Q: The target is a DUF1801 domain-containing protein from Actinomycetes, possibly just one domain of it: MDAHEYVAAVPETHRALFERVDRLLREGRDDLETDLSYGILRYRRPGPARARRPALYLGVWEHGVSLYGWSADRDGGFGERHPDLLGGRGTLKLTQARAGEVPDEDLRALFAAALDGPQG

The starting binder is a 121-residue nanobody: QVQLVESGGGLVQAGDSLRLSCAASGLTFSKYALGWFRQAPGREREFVASISWSGETEYGTDSVKGRFAISRDNAKNTMYLQMNSLKPEDTAVYYCAADPDDNSKPFFKYWGQGTQVTVSS

A model of the two together, with the target as the first chain:
């Protein structure tokens, strides 16, 4: 399975939520690379194969979508605004019921911090 | 010291069944989400299945769904993967994994060293 096939297989019940998150990840990042890693989508900034590259992971599950790979200390303030949507080590869990609680602006800030921020 | 140890791998023919086991020391599985992953040579590690501490299951691909079944026996501190109707494409090293957070799949904290499953045609 490749990334195209993964996206095609997203269930109808989660399609709108997935497309919202995918759109916000890609806003202003026309060069974002997408492949599969651990069986879910990986969005990466371009770069050399051996270089550490900013990346985020998106998994579609029974509950909705989950986002991974961002840092709690560099999250654009997301954790302070939405502490009860977070699990464990920086997992953001978006269900159909709870996704409306999160403005697009808050997701944009998270994605900018994770993908566009300074390296150090 | 947390250790996860897989067993039950081997060489089988297409259409056969195998049951993998994962035993743990240094943690109590009843408080953990558990998972199985696999990695074929030259490929990225792939999510196969997970089971939450409350027993809810998730499977990675349509080709695995309906053929494989994850289960847990908390009294024995052991997790299983029942693999039926095996295909050559299922050939891989299979890893068990555990995490105290049900929301962490597929990024688990603890991993086994793997067991080889080879399915010949």

Where do they meet?

A: The structures and binding effects that follow are all computed, not measured. Numbering is sequential along each chain, without an antibody scheme.

The target offers a largely aromatic patch of Tyr38, Ile40, Tyr57, Trp61 and Tyr68, with positively charged Arg89 and Lys93 nearby. The binder's CDR3 loop covers the patch with Lys105, Pro106 and Phe107, and makes polar contacts through Asp99, Asp101 and Asn103. CDR2 and the framework also contribute.

Q: Is K109D predicted to make this a weaker binder?

A: Yes, a weaker one. The binder's Lys109, in CDR3, only grazes the target's Arg89. An aspartate might seem a better neighbour for arginine, but the variant has no reliable pose. So faint an original contact doesn't explain the loss.

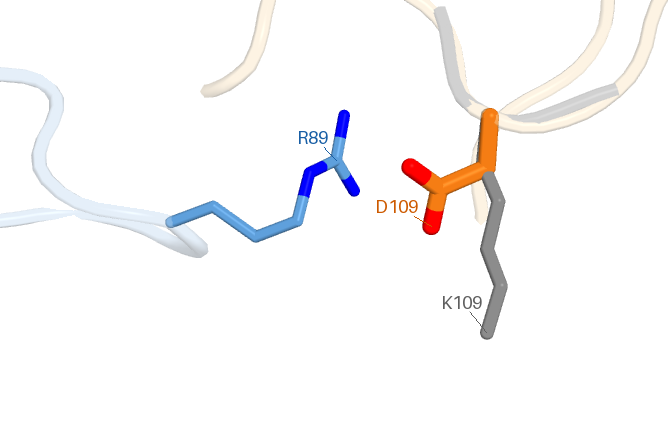
K109D laid onto the earlier pose near target Arg89, with the old side chain gray, the new one orange and target residues blue. Here and below, any dashes link polar atoms that lie close in one sampled model; some don't hold up in repeat predictions, and the text doesn't count them.

Q: Does D99L tighten or loosen the modelled complex?

A: It loosens it. The binder's Asp99 forms a salt bridge with the target's Arg89. Leucine is similarly branched but uncharged, and losing that pairing probably explains why the variant cannot be placed with confidence.

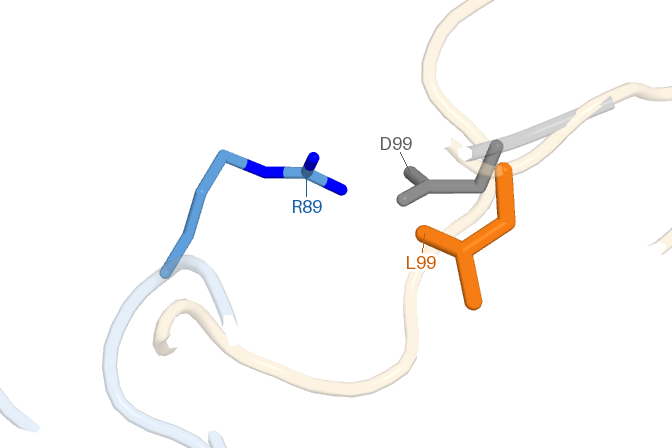
D99L laid onto the earlier pose, beside target Arg89.

Q: Does P106M retain, exceed or fall short of the starting design's predicted binding?

A: It falls short. The binder's Pro106 nestles against the target's Tyr38, Ile40, Trp61 and Tyr68. Methionine is also hydrophobic, yet gives no convincing pose, suggesting that proline's compact shape or its restraint on the backbone matters.

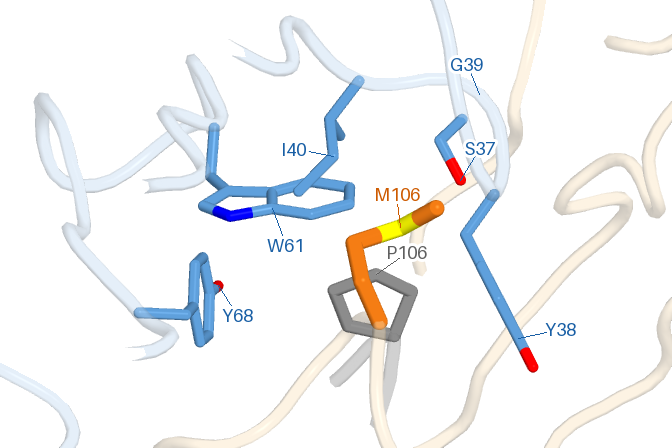
P106M on the earlier pose, with target residues including Tyr38, Ile40, Trp61 and Tyr68.

Q: How is E58L expected to fare: better, worse or equivalent?

A: Worse. The binder's Glu58, in CDR2, rests against the target's Trp61 and Glu62. Leucine removes the closeness of two negative charges, but leaves the pose uncertain. Perhaps this spot suits a polar side chain despite the repulsion.

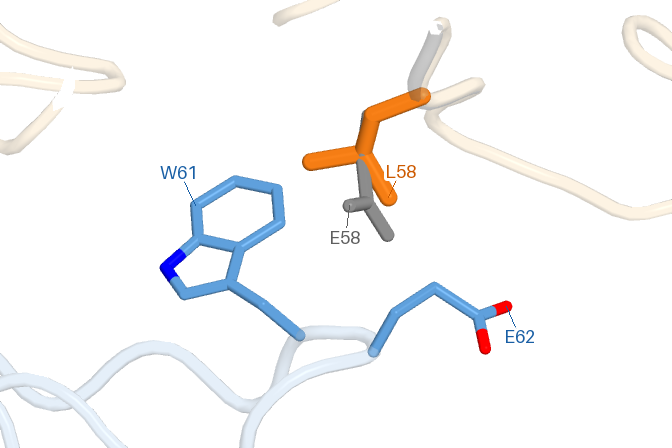
E58L on the earlier pose, beside target Trp61 and Glu62.

Q: Would S104I disrupt binding?

A: Yes, predicted binding suffers. The binder's Ser104, in CDR3, lightly brushes the target's Tyr68, Arg89 and Thr91. With isoleucine, no dependable pose emerges. A branched, nonpolar side chain may fit poorly among these polar groups.

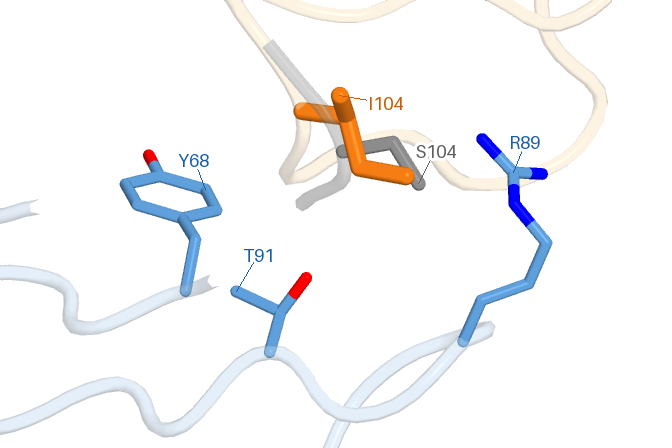
S104I on the earlier pose, near target Tyr68, Arg89 and Thr91.

Q: Does F107G weaken or strengthen the predicted grip?

A: It weakens it. The binder's Phe107 lies against the target's Tyr38, Ile40, Tyr57 and Tyr68, and has a backbone hydrogen bond to Arg89. Glycine removes the ring and frees the backbone, either of which could account for the unresolved pose.

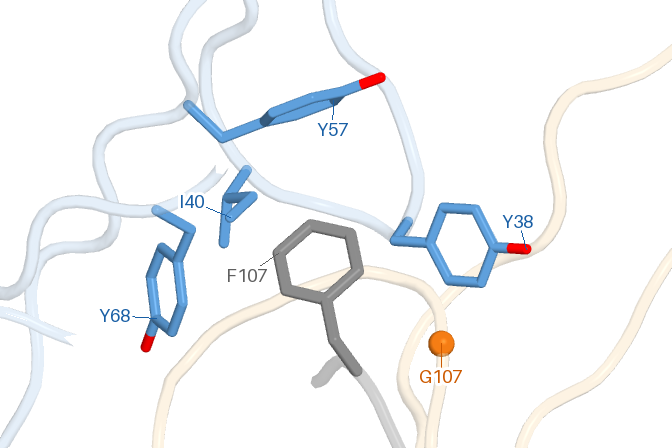
F107G on the earlier pose, among target Tyr38, Ile40, Tyr57 and Tyr68.

Q: Does K105A make a weaker binder?

A: Yes, it is predicted to. The binder's Lys105 leans on the target's Trp61 and makes a backbone hydrogen bond to Tyr68. Alanine could in principle keep that bond, so its uncertain placement suggests that lysine's long side chain is useful against the tryptophan ring.

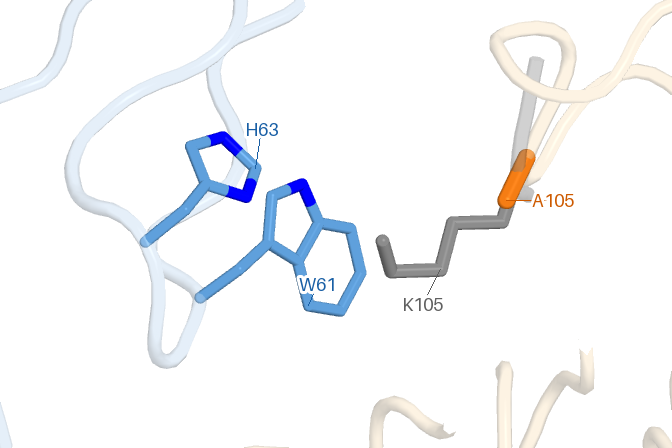
K105A beside target Trp61 and His63.

Q: In the model, does D99E tighten or loosen the complex?

A: It loosens the complex. Glutamate keeps the charge with which the binder's Asp99 pairs with the target's Arg89, yet yields no trustworthy pose. It is one carbon longer, so the salt bridge may depend on reach as well as charge.

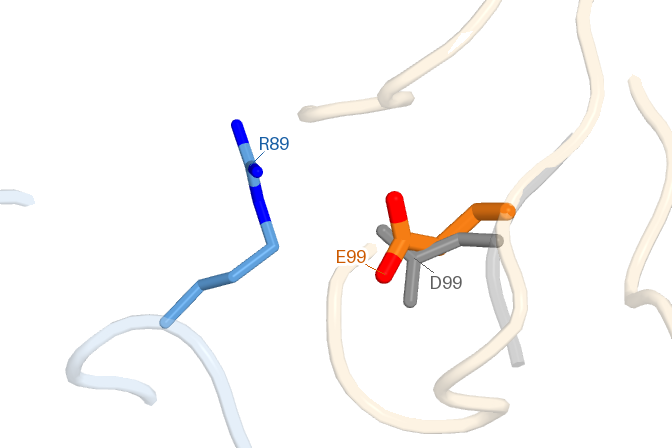
D99E beside target Arg89.

Q: Does K105V match, exceed or fall short of the best design so far?

A: Its predicted binding falls short, so the starting design stays. Valine is more hydrophobic than the binder's Lys105, but the variant has no clear pose. Like alanine, it may be too short to lie along the target's Trp61.

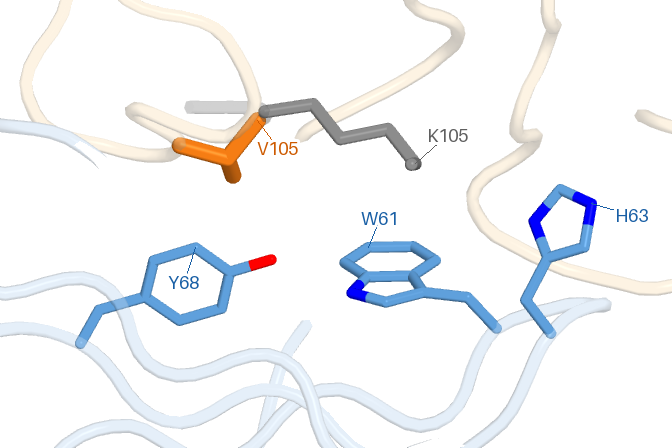
K105V near target Trp61, His63 and Tyr68.

Q: Is S104N a better, worse or equivalent binder?

A: Better in the prediction, and it becomes the best design so far. Where serine only skimmed the target, the binder's Asn104 sits against the target's Gly88 and Arg89 and hydrogen bonds to the Arg89 backbone. Its amide seems to combine the reach serine lacks with the polarity isoleucine lacks.

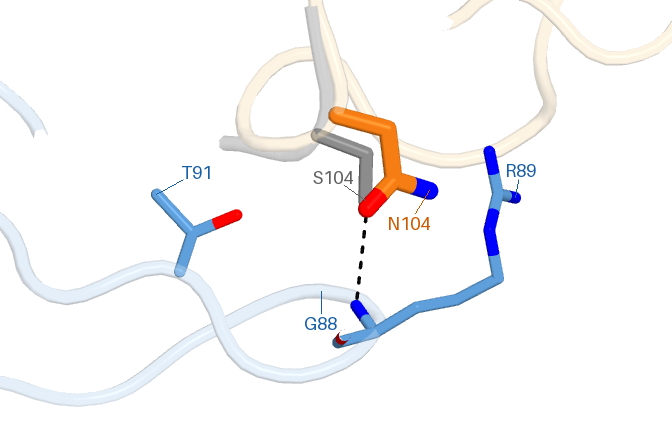
S104N near target Gly88, Arg89 and Thr91.

Q: With S104N carried forward, would D99S disrupt binding?

A: Yes, predicted binding drops sharply. Serine is small and polar, but cannot reproduce the salt bridge from the binder's Asp99 to the target's Arg89, and the pose becomes doubtful. Together with leucine and glutamate, this points to a need for both aspartate's charge and its length.

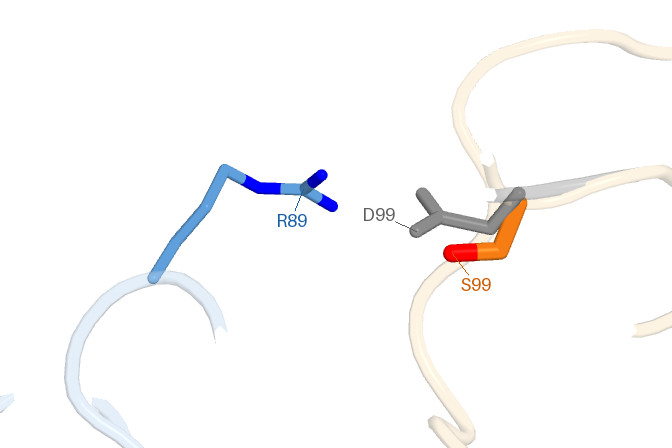
D99S on the earlier pose, beside target Arg89.

Q: Does P100D tighten or loosen the computed complex?

A: It tightens it, and joins S104N in the best design so far. Neither proline nor aspartate at this CDR3 position touches the target consistently, so contacts don't explain the gain. Altered loop flexibility or a general attraction to the site's positive charges might contribute.

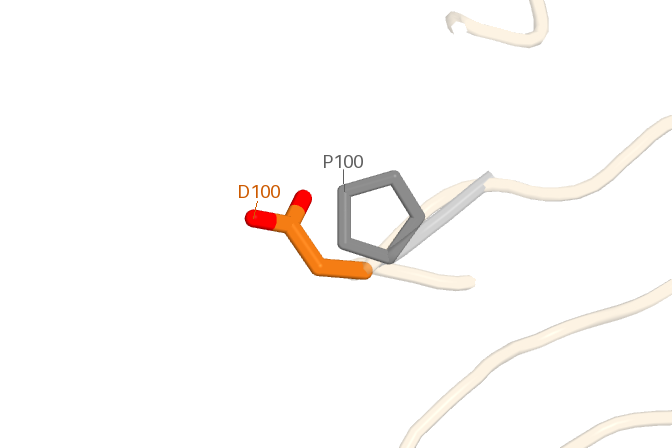
P100D, with no target residue close enough to be drawn.

Q: Does K105P retain, exceed or fall short of that design's predicted binding?

A: It falls far short. The binder's Lys105 contacts the target's Trp61 and Tyr68, whereas the proline variant cannot be placed reliably. Proline shortens the side chain, restricts the backbone and removes its amide hydrogen, so it could upset both the packing and the hydrogen bond.

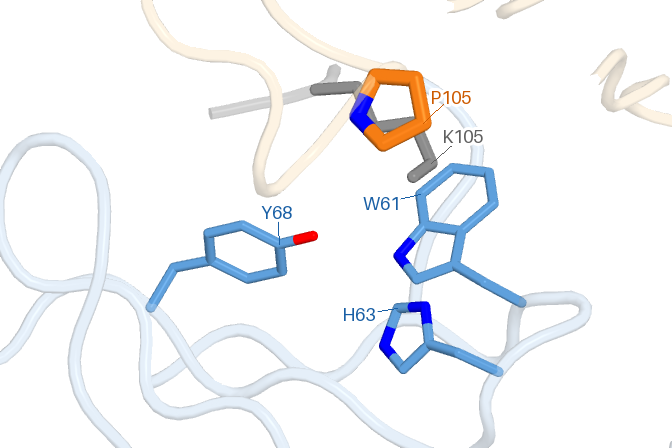
K105P on the earlier pose, near target Trp61, His63 and Tyr68.

Q: How does F107I come out: better, worse or equivalent?

A: Much worse in predicted binding. The binder's Phe107 spans three target tyrosines and Ile40, while isoleucine gives no settled pose. Hydrophobicity alone appears insufficient, perhaps because a short, branched side chain cannot cover the same surface as a flat ring.

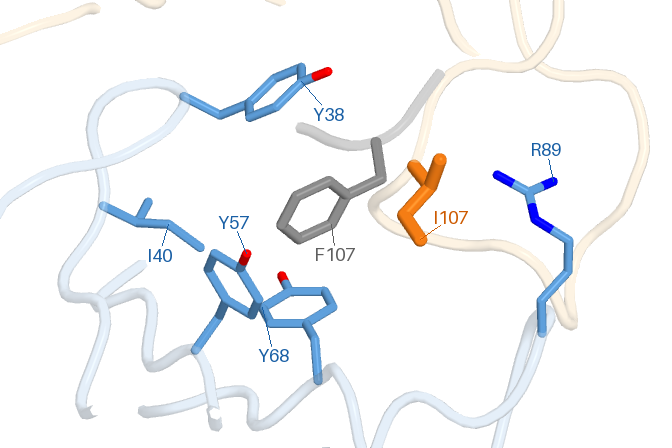
F107I on the earlier pose, among target Tyr38, Ile40, Tyr57, Tyr68 and Arg89.

Q: Would F107M disrupt binding?

A: Yes, it is predicted to weaken it. The binder's Met107 still meets the target's Tyr38, Tyr57 and Tyr68 and keeps the backbone hydrogen bond to Arg89, but loses Ile40. A new hydrogen bond from the binder's Asn104 to the target's Thr91 evidently doesn't compensate. Flexible methionine seems to imitate the ring only in part.

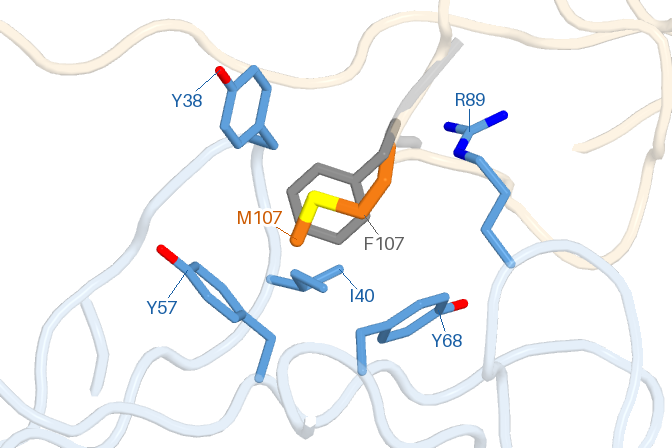
F107M among target Tyr38, Ile40, Tyr57, Tyr68 and Arg89.

Q: Does K109A weaken or strengthen the modelled grip?

A: It weakens it greatly. Alanine, like the binder's Lys109, only just reaches the target's Arg89, so the contacts offer no explanation. Since aspartate also loses here, lysine may help hold CDR3 in shape.

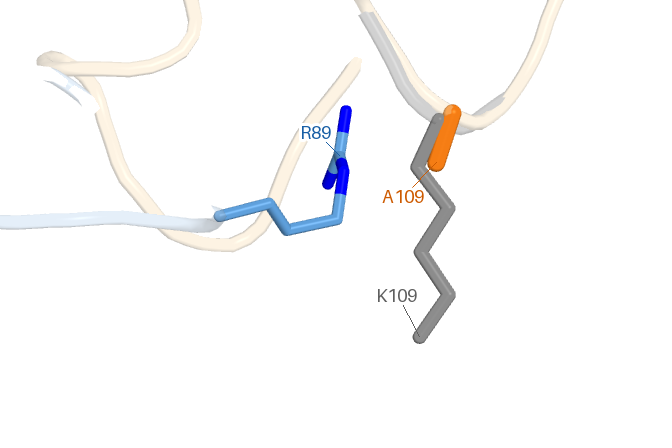
K109A beside target Arg89.

Q: Is N103D expected to make a weaker binder?

A: No, a stronger one, and the replacement is kept alongside P100D and S104N. Just before this change, the binder's Asn103 rests on the target's Thr91 and has a backbone hydrogen bond to it. Asp103 keeps that bond, packs instead against the target's Gly87 and Lys93, and forms a salt bridge with Lys93. Adding a complementary charge with almost no change in size probably explains the gain.

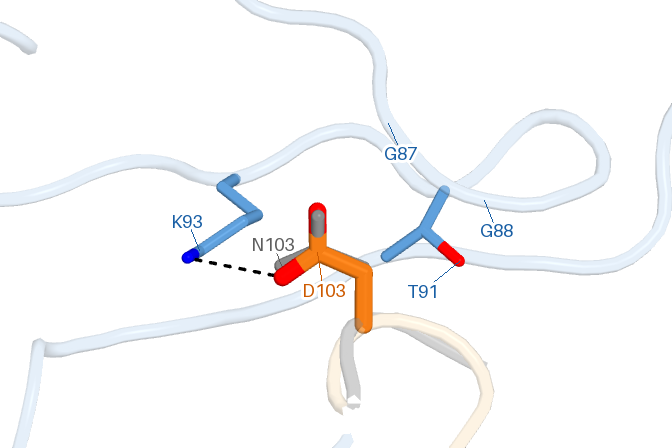
N103D near target Gly87, Gly88, Thr91 and Lys93.

Q: Does D103V tighten or loosen the predicted complex?

A: It loosens it markedly, so the binder's Asp103 stays. Valine cannot form the salt bridge with the target's Lys93, and no credible pose remains. Because neutral asparagine is tolerated here, valine's branching or lack of polarity may add to the cost.

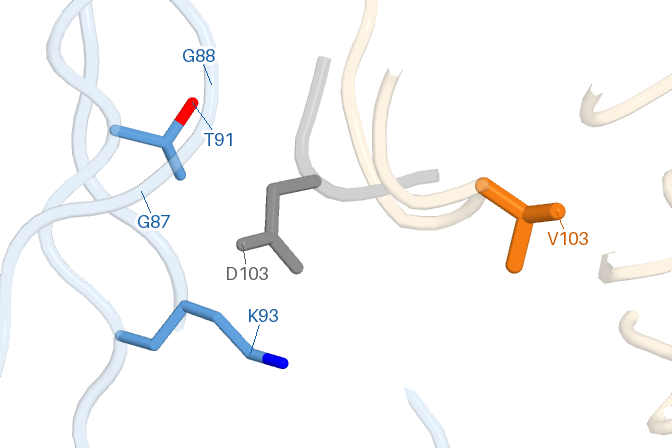
D103V on the earlier pose, near target Gly87, Gly88, Thr91 and Lys93.

Q: Which design is best overall?

A: P100D/N103D/S104N, which is predicted to bind far better than the start, although confidence in its modelled interface is only moderate.

Its sequence is: QVQLVESGGGLVQAGDSLRLSCAASGLTFSKYALGWFRQAPGREREFVASISWSGETEYGTDSVKGRFAISRDNAKNTMYLQMNSLKPEDTAVYYCAADDDDDNKPFFKYWGQGTQVTVSS

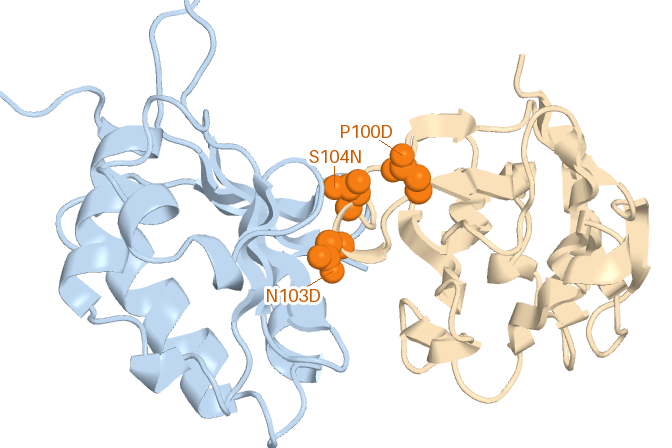
The whole final complex, with the target pale blue, the binder pale orange and the side chains of P100D/N103D/S104N as orange spheres.

Q: What does this target want from a binder?

A: The predictions favor a CDR3 that fits the aromatic patch closely: a long side chain at binder position 105 against the target's Trp61, a compact proline at 106 and an aromatic ring at 107. Outside that loop, the binder's Phe47 and Glu58 also rest on the target's Trp61.

Around this core they favor short acidic or polar side chains. The binder's Asp99 and Asp103 pair with the target's Arg89 and Lys93 respectively, while its Asp101 and Asn104 hydrogen bond to the target backbone at Gly88 and Arg89. The binder's Asp100 and Lys109 are preferred too, for reasons the contacts don't reveal.

They argue against putting hydrophobic residues at binder positions 58, 99, 103 and 104, shortening Lys105, or giving up the rings at 106 and 107. Even a replacement that keeps the charge, such as D99E, can cost predicted binding.